# Design review: a minibinder against a YbhB/YbcL family protein

The target was a YbhB/YbcL family Raf kinase inhibitor-like protein from an Alphaproteobacteria bacterium.

Target sequence: MRALILGAALAAAATPALAEFKLSSTNVKSGSPMAMAQVLGSCNGQNVSPALTWSGEPAGTQSFALTMVDTDAQNGRGWWHWSVFNIPASVHALAAGAGSEGSKDLPAGAIQGRTDFGFSHYGGPCPPASDHAHHYEITIYALKVQSLPLGETASGAQVGRSLGANTLATAKIVGRYGRSK

Starting binder sequence: MDEKKLREIVKGAKTPNEQFKRMTLAIKYLKREKEKNGASLEELKEAKEEVKKYLSPRSQKAFEYFFFNEFGA

All structures and changes in binding described here came from computation, and none was measured.

## Helix 4 and the target's Phe117 and Arg114

With A62L+Y65F+F66M in place, predicted binding fell far below that of the starting design. Binder Ala62 had rested against target Phe117, Tyr65 against target Ala73, Gln74 and Trp79, and Phe66 against target Leu40, Phe117 and Cys126. The mutant could not be placed reliably on the target. All three replacements were hydrophobic, which suggested that shape mattered here as well as greasiness, although no single mutation could be blamed.

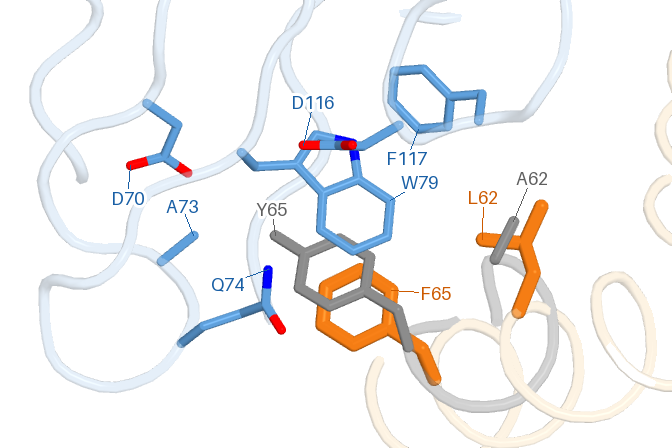
Binder mutations A62L and Y65F near target Ala73, Gln74, Trp79 and Phe117, with old side chains in gray, new ones in orange and target residues in blue. Dashes in these pictures mark polar contacts in a single prediction; the description keeps to bonds found in a majority of the models.

Predicted affinity for the R58H mutant went up relative to the starting design. Binder Arg58, on helix 4, had lain against target Arg114, putting two positive charges close together. Histidine kept the contact and added a hydrogen bond to that arginine. Being mostly neutral, it probably also relieved the repulsion. Although binder Asn69 lost its hydrogen bond to the backbone of target Cys126, the mutant became the current lead.

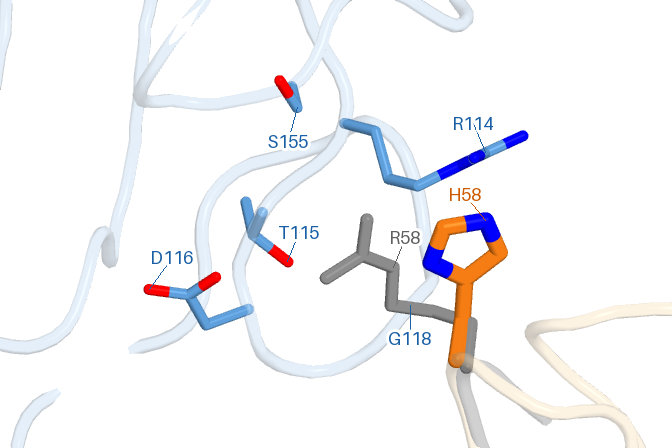
Binder mutation R58H beside target Arg114, Thr115 and Asp116.

## Helix 2 and the far end of helix 4

Introducing K21L+Y65E+N69Q into the current lead brought a steep decline in modelled binding. Binder Lys21, on helix 2, had formed a salt bridge with target Glu101. On helix 4, Tyr65 had touched target Gln74 and Trp79, and Asn69 had touched target Pro128. No dependable arrangement emerged for the mutant. Leucine could not supply the salt bridge, and glutamate put a charge where an aromatic ring had been, so either could have contributed.

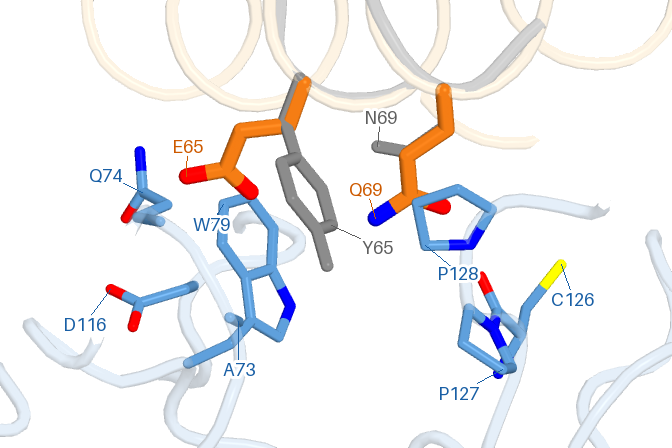
Binder mutations Y65E and N69Q, overlaid on the earlier design's pose, near target Gln74, Trp79 and Pro128.

The predicted consequence of F20Q+N69Y for complex formation was a large loss. Binder Phe20, on helix 2, had nestled among target Leu40, Phe117 and Phe119, while Asn69 had met target Pro128. The mutant's position was too uncertain for new contacts to be read. A polar glutamine may have suited the hydrophobic patch poorly, or tyrosine may have been too bulky beside the proline.

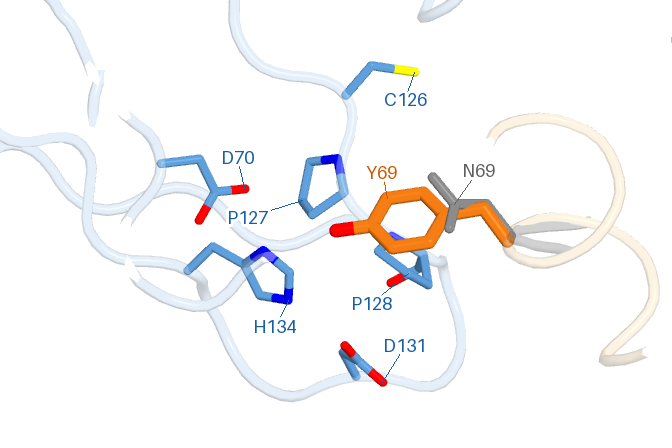
Binder mutation N69Y, superimposed on the earlier design's pose, beside target Cys126, Pro127 and Pro128.

N17T+A62K+N69F was computed to be strongly affinity-reducing. In the current lead, Asn17 on helix 2 hydrogen-bonded to target His121, Ala62 sat against target Trp79 and Phe117, and Asn69 contacted target Pro128. The mutant gave no trustworthy complex. Forcing a long, charged lysine against two aromatic rings was a plausible cause, but the other two mutations could not be excluded.

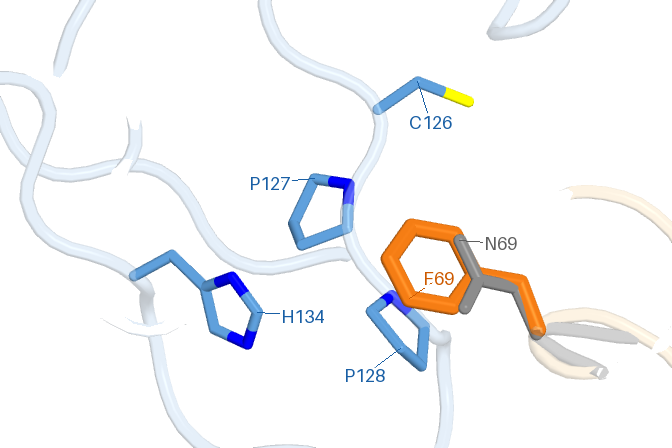
Binder mutation N69F, laid over the earlier design's pose, with target Cys126, Pro127, Pro128 and His134.

Set against the current lead, the K31N+Y65M mutant was far inferior in predicted binding. Binder Lys31, on helix 2, had been close to the like charge of target Arg179, whereas asparagine made no lasting contact. Methionine at binder position 65 still reached target Trp79 but lost the tyrosine's contact with target Gln74, and binder Phe66 came away from target Cys126. Any benefit from removing the repulsion was apparently outweighed, perhaps by thinner packing along helix 4.

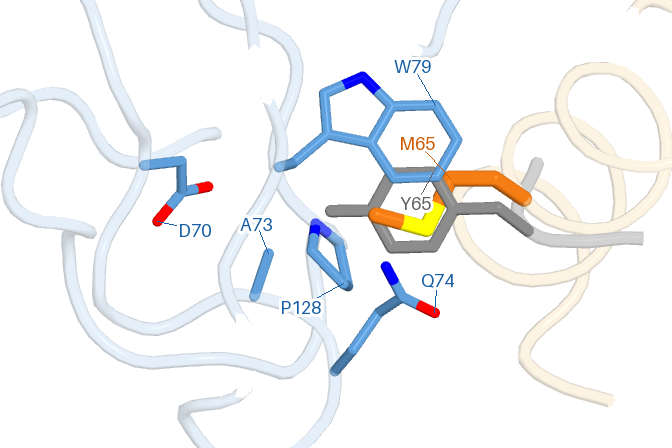
Binder mutation Y65M near target Ala73, Gln74 and Trp79.

## The target's His121, Leu40 and Phe119

With N17S+F66L in place, predicted binding rose sharply. Serine preserved the asparagine's hydrogen bond to target His121. Binder Phe66 had lain against target Leu40, Phe117 and Cys126, while leucine only grazed target Leu40 and Ser42. Elsewhere, binder Thr24 gained a hydrogen bond to target Ser42, binder Phe68 reached target Pro128, and binder Tyr65 exchanged target Gln74 for Phe117. The smaller side chains may have let the helices settle differently, though neither mutation was tested alone. Both joined R58H in the current lead.

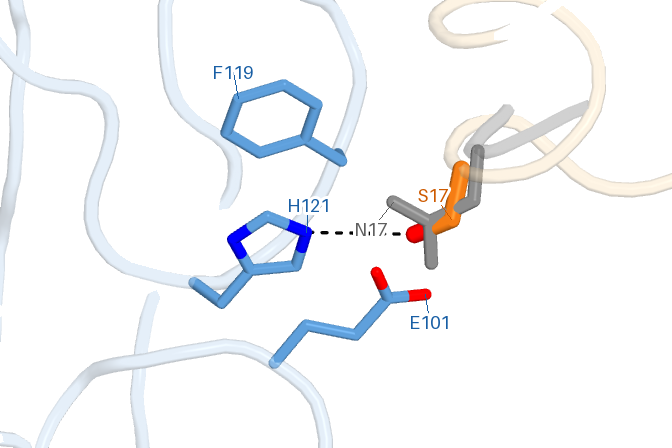
Binder mutation N17S with target Glu101, Phe119 and His121.

Predicted affinity for the F20V+M23F+S40T mutant went up. Valine at binder position 20 kept the contact with target Phe119 but gave up target Leu40 and Phe117. Binder positions 23, on helix 2, and 40, in a loop, had no persistent contact with the target before or after. Binder Lys28 gained a hydrogen bond to target Asn44 and Tyr65 picked up target Ala73 and Gln74, while Phe68 left target Pro128. The benefit may therefore have come from a shift in overall fit. All three mutations were carried into the current lead.

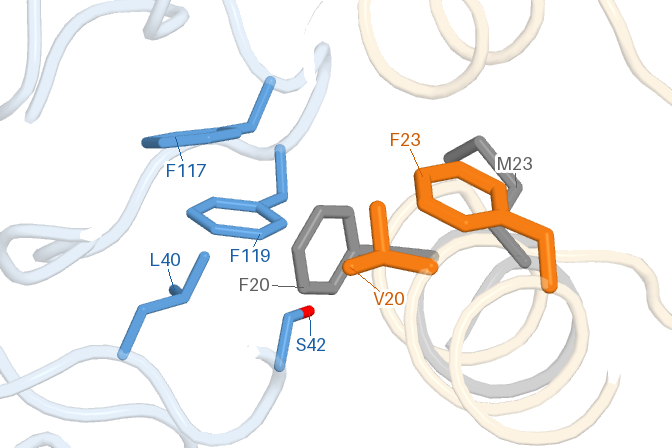
Binder mutations F20V and M23F, shown with target Leu40, Ser42, Phe117 and Phe119.

## The hydrophobic patch around the target's Phe117

Introducing K61R+A62K produced a severe decline in expected binding. Binder Lys61, on helix 4, had lain along target Trp79 and formed a salt bridge with target Asp116, and Ala62 had faced target Phe117. The mutant had no well-defined placement. Since arginine conserved the charge at position 61, suspicion fell mainly on the lysine that replaced a small methyl side chain beside an aromatic ring.

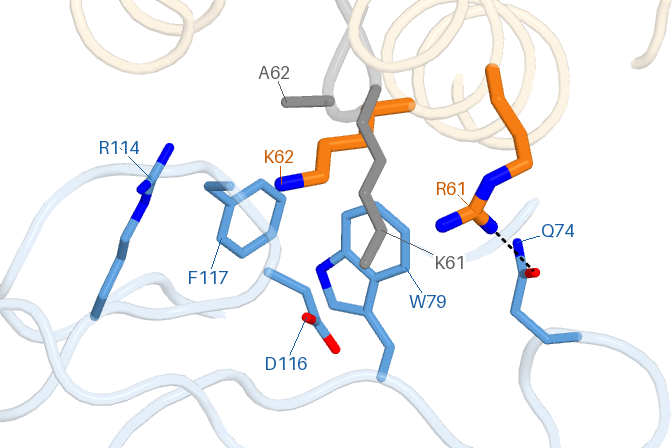
Binder mutations K61R and A62K near target Trp79, Asp116 and Phe117.

For L66D, the computed effect on complex formation was a heavy loss. In the current lead, Leu66 by now sat against target Leu40, Phe117 and Cys126. With aspartate there, no credible bound arrangement was found. This single mutation pointed to a need for nonpolar character at position 66, probably because a carboxylate is costly to strip of water among hydrophobic neighbours.

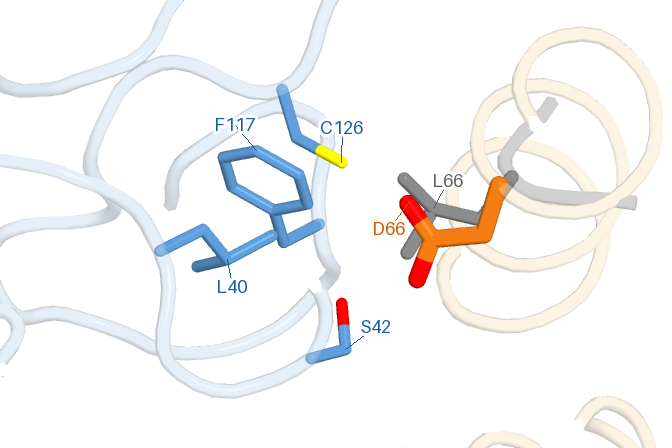
Binder mutation L66D among target Leu40, Ser42, Phe117 and Cys126.

The reversion V20F was predicted to be affinity-reducing. Where valine had touched only target Phe119, phenylalanine again reached target Leu40 and Phe117 too. However, binder Pro16 lost its contact with target Phe119, and binder Ser17 and Thr24 lost their hydrogen bonds to target His121 and Ser42, respectively. The larger ring seemed to gain local packing at the expense of the rest of helix 2. This isolated an advantage for valine in this background, and Val20 stayed.

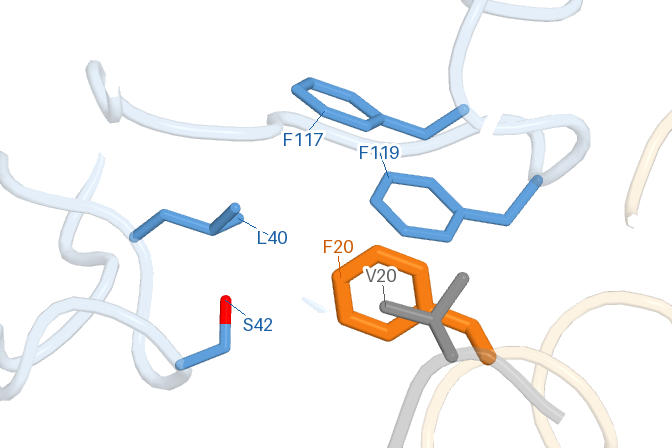
Binder mutation V20F beside target Leu40, Ser42, Phe117 and Phe119.

## Helix 4 and the target's Arg179, Trp79 and Asp116

Compared with the current lead, H58M+A62I+N69M was far inferior in modelled binding. Methionine at binder position 58 lost the histidine's hydrogen bond and only brushed target Arg114, while Ile62 kept the alanine's contact with target Phe117. Binder Asn69 had by now regained its hydrogen bond to the backbone of target Cys126. Methionine replaced that bond with simple packing, retaining contacts with target Pro127 and Pro128 and hydrogen bonds from its own backbone to target Ala129 and Arg179.

Binder Val20 gained target Phe117, but the links from binder Lys28, Lys61 and Tyr65 to target Asn44, Asp116 and Ala73, respectively, disappeared. The combined loss of polar interactions was a likely explanation.

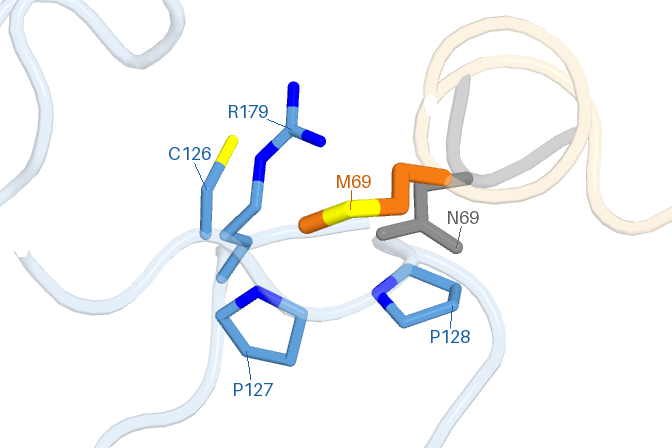
Binder mutation N69M with target Cys126, Pro127, Pro128 and Arg179.

With L66V+E70R in place, computed binding fell steeply. Valine at binder position 66 touched target Ser42 instead of the leucine's partners, target Leu40, Phe117 and Cys126. Binder Glu70 had formed a salt bridge with target Arg179, and arginine put a like charge there, though it hydrogen-bonded to the backbone of target Ser42. Binder His58 gained target Gly118, while binder Lys28, Lys31 and Tyr65 parted from target Asn44, Arg179 and Ala73, respectively. Both the lost packing and the charge reversal could have been costly.

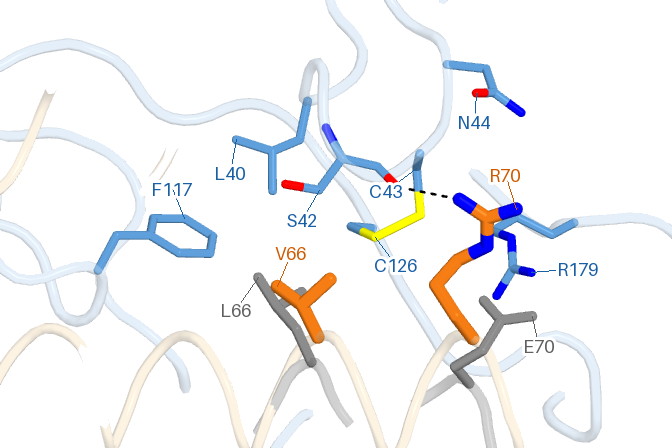
Binder mutations L66V and E70R near target Leu40, Ser42, Phe117, Cys126 and Arg179.

Predicted affinity for the A62R mutant went down by a wide margin. Binder Ala62 had fitted against target Phe117, and with arginine the binder could not be positioned with any certainty. This mutation alone was enough to do the damage, supporting the inference that the site had little tolerance for a long, charged side chain.

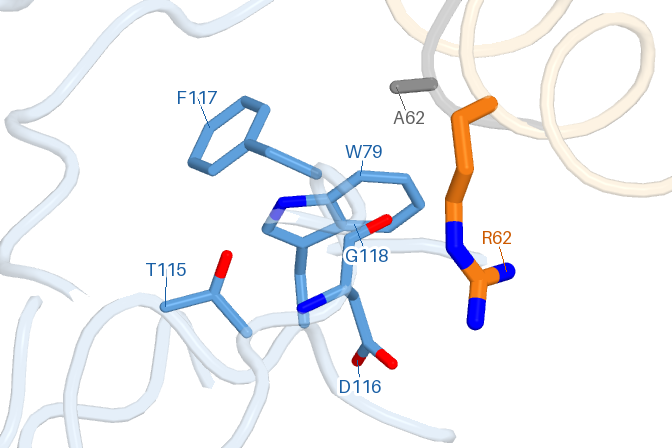
Binder mutation A62R beside target Trp79, Asp116 and Phe117.

Introducing K61R alone gave no appreciable shift in predicted binding. Like lysine, arginine lay against target Trp79 and formed the salt bridge with target Asp116, adding some packing against that aspartate. Its near neutrality implicated A62K in the earlier K61R+A62K result. The current lead kept Lys61.

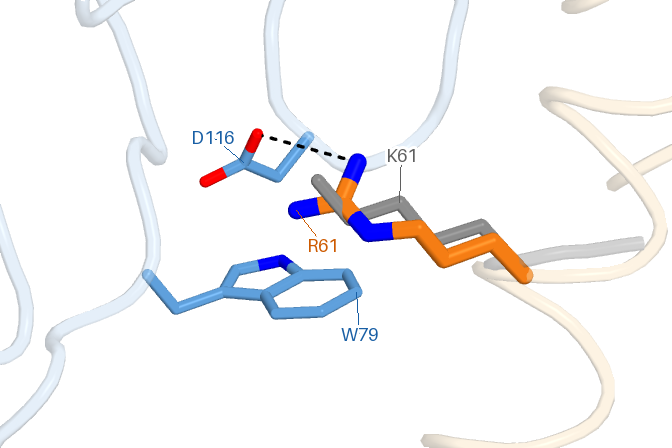
Binder mutation K61R with target Trp79 and Asp116.

## The whole interface

The best design overall carried N17S+F20V+M23F+S40T+R58H+F66L. It was predicted to bind far better than the starting design, and its interface was modelled with confidence.

Final binder sequence: MDEKKLREIVKGAKTPSEQVKRFTLAIKYLKREKEKNGATLEELKEAKEEVKKYLSPHSQKAFEYLFFNEFGA

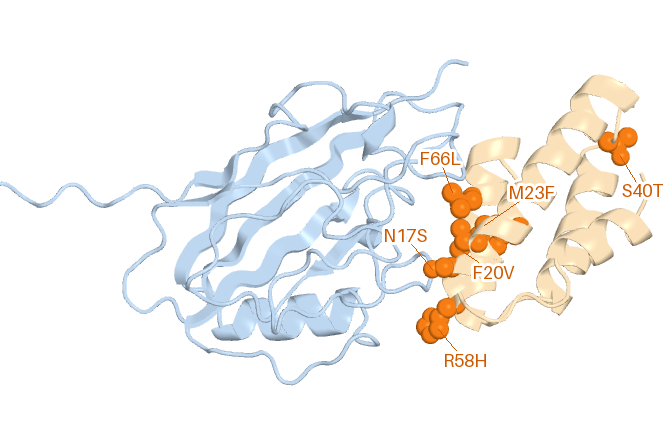
The final complex, with the target in pale blue, the binder in pale orange and side chains that differ from the start as orange spheres.

On helix 4, the predictions favored a nonpolar centre: Ala62 against target Phe117, Tyr65 across target Ala73, Gln74, Trp79 and Phe117, and Leu66 against target Leu40, Phe117 and Cys126. Around it they favored polar partners: His58 for target Arg114, lysine or arginine at 61 for target Asp116, Asn69 for the backbone of target Cys126, and Glu70 for target Arg179. Binder positions 65, 69 and 70 were changed only in combinations, so their individual requirements remained less certain.

On helix 2, the predictions preferred valine to phenylalanine at position 20, beside target Phe119. The best design also had Pro16 against that ring, hydrogen bonds from Ser17, Thr24 and Lys28 to target His121, Ser42 and Asn44, respectively, and a salt bridge from Lys21 to target Glu101.

The predictions argued most directly against arginine at binder positions 58 and 62 and aspartate at 66, and every mutant that enlarged Ala62 fared far worse. Overall, they favored compact hydrophobic side chains at 20, 62 and 66 that left the surrounding hydrogen bonds and salt bridges within reach.